User: Here are a bacterial universal stress protein and a 66-residue minibinder. How does the starting design sit?

Target: MLPFTRILCPTDFSEPSYAALKDAAELAGHFSAELLIIHVLPPVPVPYPYPEPTVYSSFDVALYQQEMTLFSQNTLKEVVAQKVSPPVRPLTTVVTGDAAQEIIRLAEQEQVDLIVIATHGQSGWRHFVFGSVAEKVVRLAPCPVLTIRAPREE

Starting design: DKYKGEPQLFPLFDKEKNKLTLFKTDDYEEALELIKENIEEIKDEDPEIAEFLQSQANALEFKLKQ

Computed backbone of the complex, before any changes:
Amino acid sequence: MLPFTRILCPTDFSEPSYAALKDAAELAGHFSAELLIIHVLPPVPVPYPYPEPTVYSSFDVALYQQEMTLFSQNTLKEVVAQKVSPPVRPLTTVVTGDAAQEIIRLAEQEQVDLIVIATHGQSGWRHFVFGSVAEKVVRLAPCPVLTIRAPREE
Amino acid sequence: DKYKGEPQLFPLFDKEKNKLTLFKTDDYEEALELIKENIEEIKDEDPEIAEFLQSQANALEFKLKQ
């Protein structure tokens, strides 16, 4: 049996991701492993066609990203408090970037030895997008990946 | 005023002007409603922007269930 010492669970604040989080927390408790939880904020998209520079200066991207990071950090801590039972005390991280890339980068950086990830999103159109993230993580992760098929809403 | 959090910045996409806008509110229910309507308006034509907005909607849904 492989001992797990550090487990990573991504969440996008959707119900499927909470199912994966529940299982990741149970595994962390069982193996006495550290649990890391990551939320990846998407970067602010550039509308197409590109707006003029003066129009763009009225949307303060840096201010938005700073405040959204703080909001997401607080939200993620609340998710943990509600959905992860003691004695497991996860470490939480919020980053901005491509979801699959940031998940893999953190797994390498922190020497994660198991990733637990949900396989689909919350809605039909979101299912198409989130399946892509999980597929990339399974292909490219530096460690085993446990995929959780959450109950589909509708 | 059903639910009040701390005032936060939330994005919306103005499809006619092709730009993101910010609004600040402590009314998270109204914010979620506006963001969901905006997602439905644009998701077929601007799915990357809809995904960006959905990230906010997910966090708001969690906050409102508490």

Model: The binder's second helix runs along the target, with F52 against the target's P42–P45 loop and Y64, and F62 against its Y18, T75, E78, V79 and Q82. The binder's two strands meet target residues including P47, P49, F59, Y64 and F71. All structures and binding effects here come from computation, not measurement.

User: Each round edits the working design, the best binder so far. Does Y28→F, in the first helix, leave binding intact?

Model: Yes, predicted binding is essentially untouched. Either ring rests on the target's F71, so the hydroxyl seems dispensable. The working design keeps Y28.

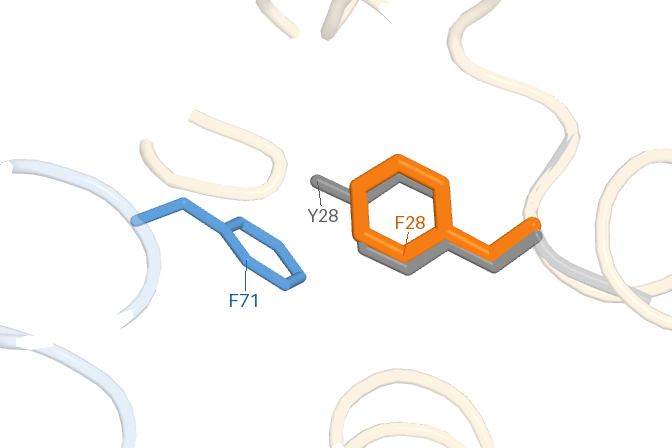
Y28→F beside target F71, with the old side chain gray, the new one orange and target residues blue. In every panel, a dashed line is a polar contact in that particular model; only those that persist from model to model count as bonds in the text.

User: Is the A59→F variant, in the second helix, a poorer binder?

Model: Yes, it is predicted to be far poorer. Alanine touches only the target's F13, while phenylalanine also reaches H39, L41, M68, F71, S72 and T75. However, the binder's Y28, F52 and K63 each lose a contact, suggesting that the bulky ring disturbs the surrounding fit.

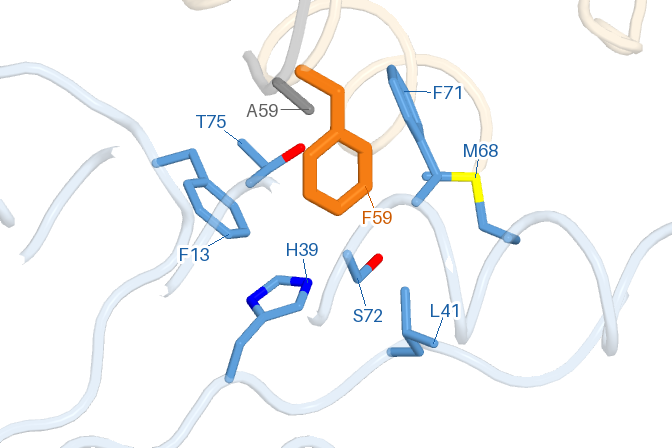
A59→F among target F13, H39, L41, M68, F71, S72 and T75.

User: Is Q66→L, at the binder's C-terminus, enhancing, neutral or detrimental?

Model: Detrimental, in the prediction. Glutamine grazes the target's E78 and Q82, whereas leucine lies against E78. A hydrocarbon side chain probably suits these polar neighbours less well.

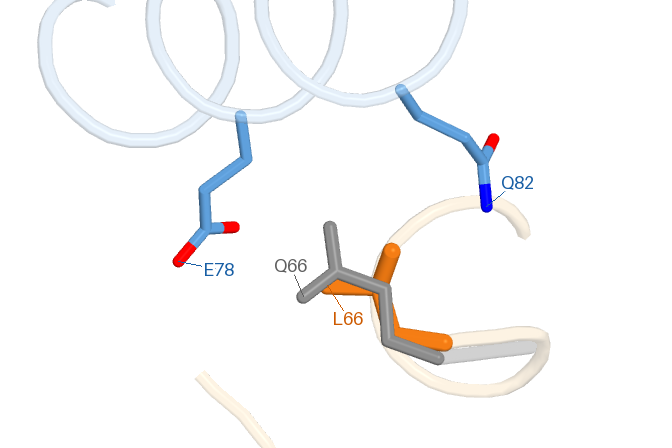
Q66→L near target E78 and Q82.

User: Does binding survive E51→L in the second helix?

Model: Yes, computed binding is about the same. The side chain trades the target's W125 for F130, one aromatic partner for another, and the edit is not kept.

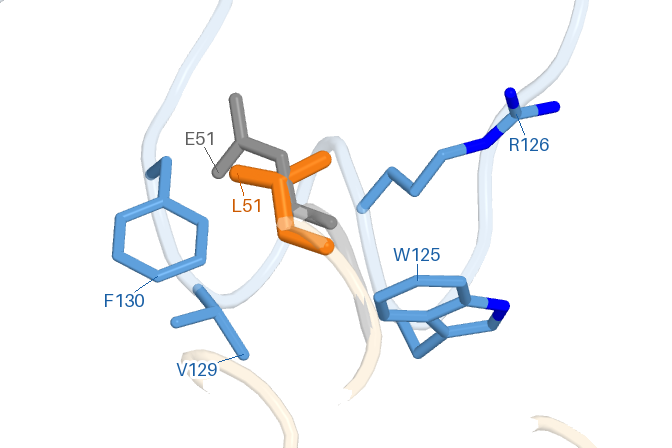
E51→L near target W125, R126, V129 and F130.

User: Does K63→Y, in the same helix, make a poorer binder?

Model: Yes, a far poorer one is predicted. Lysine lies along the target's F71 and T75 and forms a salt bridge with E78. Tyrosine lacks that charge, but the variant has no reliably modelled placement, so its contacts are unknown.

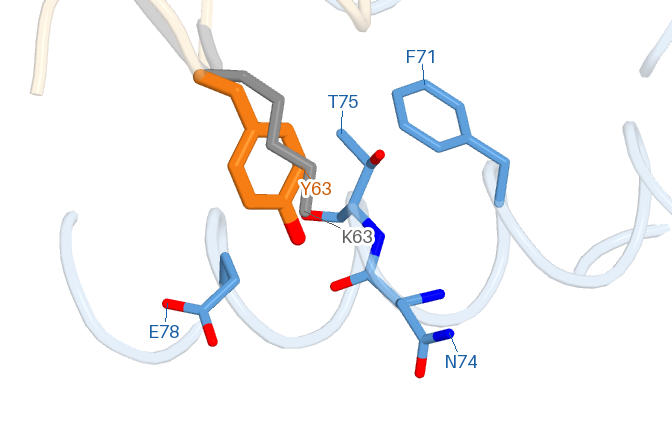
K63→Y with target F71, N74, T75 and E78.

User: How would you classify K63→N?

Model: Strongly detrimental to predicted affinity. Asparagine still touches the target's F71 and hydrogen-bonds to T75, but the bridge to E78 is gone, and binder L20 loses target F59. Both replacements suggest that lysine's reach and positive charge matter, so K63 stays.

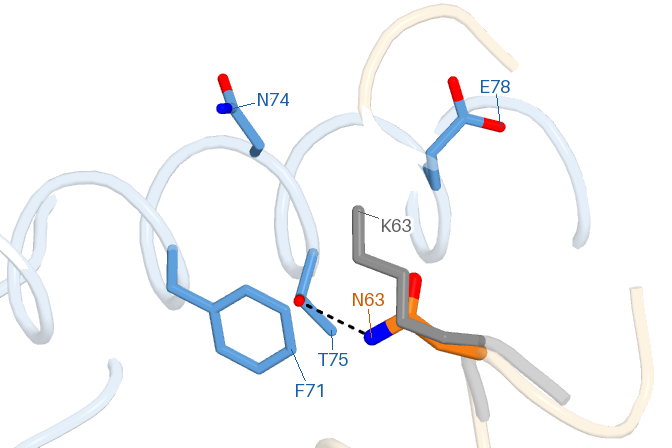
K63→N with target F71, N74, T75 and E78.

User: Does N18→G, in the second strand, leave binding intact?

Model: No, it is expected to impair binding. Asparagine hydrogen-bonds to the backbone of the target's P49, while glycine only brushes P47, and binder K19 loses target V55. Removing the bond and adding flexibility may loosen this edge.

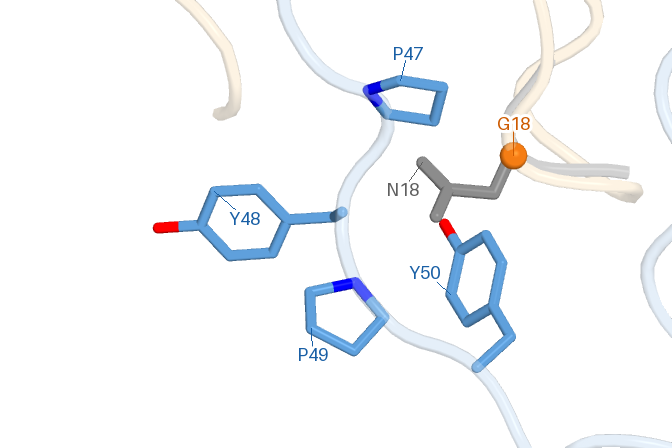
N18→G beside target P47, Y48, P49 and Y50.

User: Is the L22→Q variant, on that strand, a poorer binder?

Model: No, it is predicted to bind better. Leucine touches the target's F59 and Y64. Glutamine keeps F59, adds D60 and hydrogen-bonds to the D60 backbone, which leucine's side chain cannot do. Binder L9 also gains target Y64, and binder K24 forms a salt bridge with target E67, so the benefit may be shared. Q22 enters the working design.

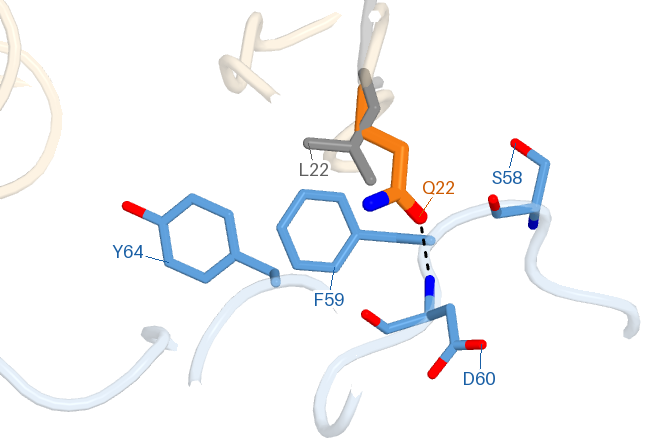
L22→Q beside target S58, F59, D60 and Y64.

User: Is Q8→R, in the first strand, enhancing, neutral or detrimental?

Model: Detrimental, as modelled. Both residues rest on the target's F71. Binder L9 gains a backbone hydrogen bond to target E67 but loses Y64, and binder Y28 loses target F71. Arginine may unsettle the neighbouring packing.

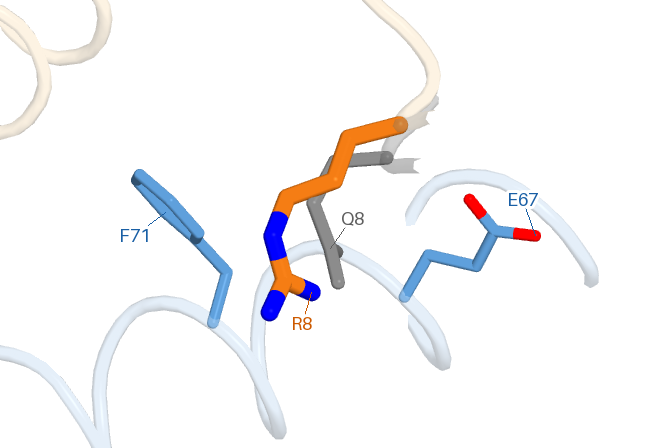
Q8→R near target E67 and F71.

User: Does binding hold up with L9→F next door?

Model: No, predicted binding weakens. Leucine touches the target's L63, Y64 and E67, but phenylalanine misses Y64, and the salt bridge from binder K24 to E67 disappears. The rigid ring probably fits this spot less well.

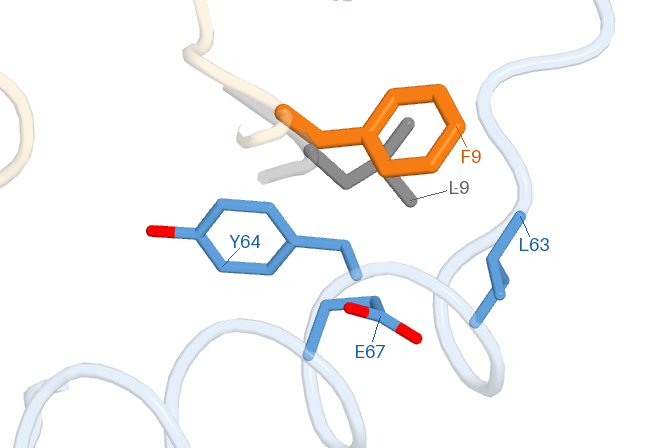
L9→F against target L63, Y64 and E67.

User: Is the D46→Y variant, in a binder loop, any poorer?

Model: No, it is computed to be equivalent. Aspartate has no lasting target contact, and tyrosine only skims the target's Y48, apparently too lightly to matter. D46 stays.

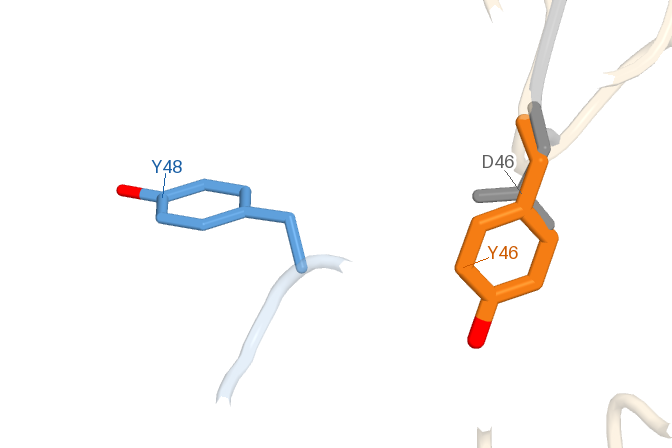
D46→Y near target Y48.

User: Back in the second helix, how would you classify A59→I?

Model: Enhancing, by prediction. Isoleucine keeps alanine's contact with the target's F13 and adds F71 and T75. Binder K63 loses its packing against target E78 but retains the salt bridge. This largely hydrophobic pocket seems to have room for more than alanine, though not for phenylalanine. I59 joins Q22 in the working design.

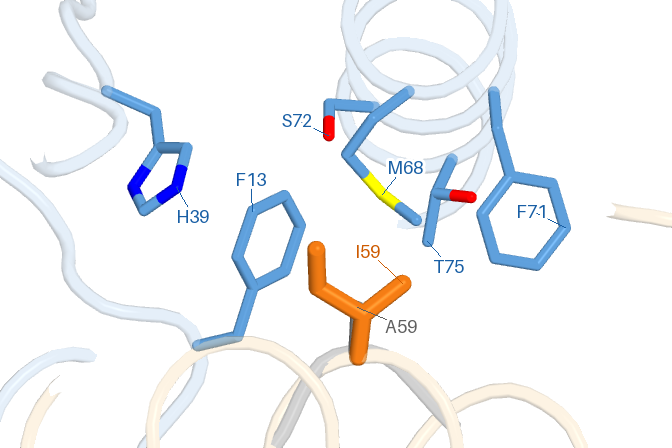
A59→I among target F13, H39, M68, F71, S72 and T75.

User: With I59 present, does Q8→R leave binding intact?

Model: No, it again impairs predicted binding. Arginine still meets the target's F71, and binder L9 again gains the backbone bond to E67. But binder F10 loses target F71, binder Q22 loses packing on target D60, and binder K24 loses its salt bridge. Once more, the cost seems to fall on neighbouring contacts.

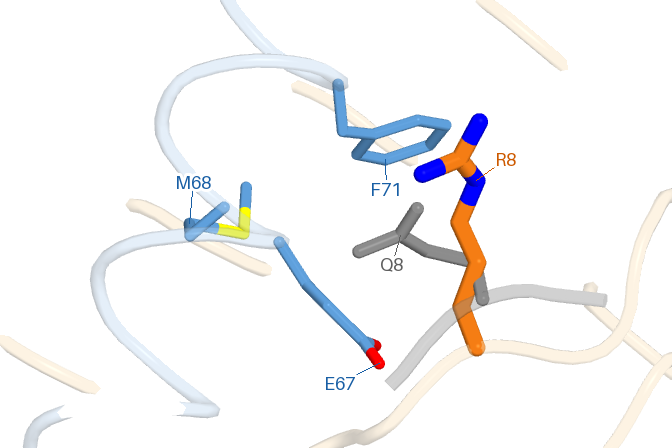
Q8→R near target E67, M68 and F71.

User: Is the K19→N variant, in the second strand, a poorer binder?

Model: No, it is expected to bind about equally. In the working design, lysine hydrogen-bonds to the backbone of the target's Y56. Asparagine bonds to the V55 backbone instead and leans on Y56, seemingly an even exchange.

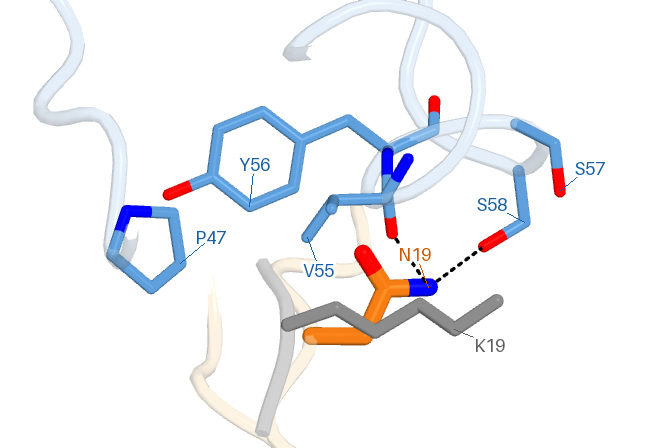
K19→N near target P47, V55, Y56, S57 and S58.

User: And is K19→Y enhancing, neutral or detrimental?

Model: Neutral in the prediction. Tyrosine gives up the backbone bond and lies against the target's V55 and S57. This loop appears to accept varied partners, and K19 remains.

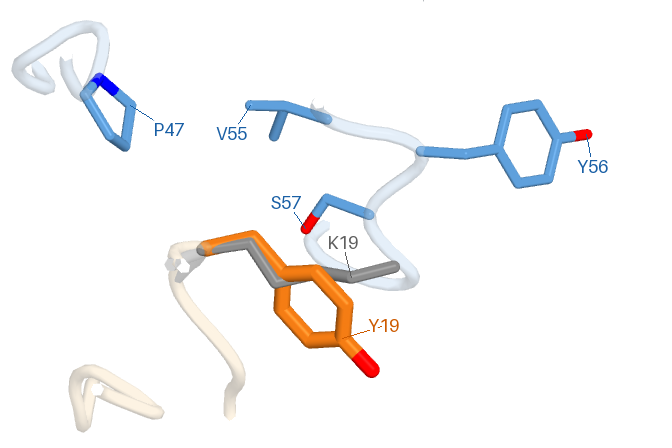
K19→Y near target P47, V55, Y56 and S57.

User: Does K43→H, in the first helix, preserve binding?

Model: Yes, modelled binding hardly changes. Lysine makes no consistent target contact, and histidine just grazes the target's R126, suggesting a peripheral position. The edit is not kept.

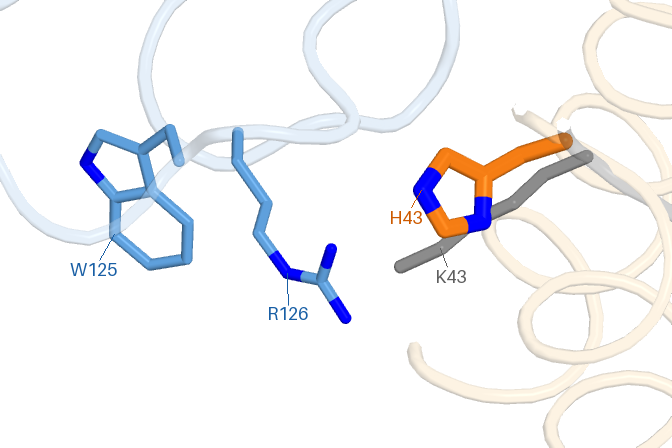
K43→H near target W125 and R126.

User: Does K43→F make a poorer binder?

Model: No, an equivalent one is predicted. Phenylalanine reaches the target's H127, and binder Q66 gains a hydrogen bond to target Q82. The contacts don't explain why these additions bring no benefit. K43 stays.

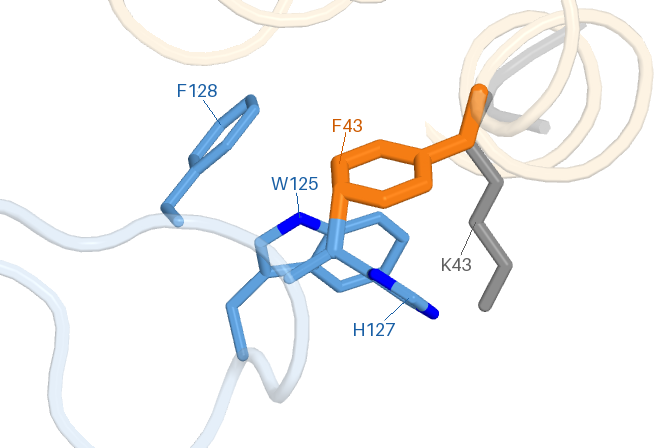
K43→F near target W125, H127 and F128.

User: Which design is best overall?

Model: The one carrying L22→Q and A59→I. It is predicted to bind far better than the start, with a confidently modelled interface.

Final design: DKYKGEPQLFPLFDKEKNKLTQFKTDDYEEALELIKENIEEIKDEDPEIAEFLQSQANILEFKLKQ

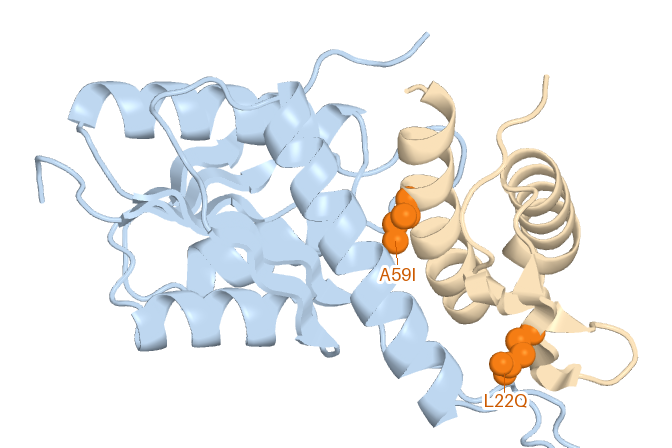
The final complex, with the target pale blue, the binder pale orange and the changed side chains as orange spheres.

User: What does this target want from a binder?

Model: The predictions favor a medium-sized hydrophobic residue, isoleucine, at binder position 59, against the target's F13, F71 and T75. They favor a long cationic lysine at 63, paired with target E78, and amides at 18 and 22, bonding to the target backbone at P49 and D60. Leucine suits position 9, and glutamine suits 8 and 66. Binder F52 and F62 make broad aromatic contacts, though neither is tested by an edit.

The changes to avoid are phenylalanine at binder positions 9 or 59, tyrosine or asparagine at 63, glycine at 18, arginine at 8 and leucine at 66. Positions 19, 28, 43, 46 and 51 tolerate the replacements tried, without predicted gain. Extra contacts alone are not enough: the predictions favor side chains that fit while leaving their neighbours' main interactions in place.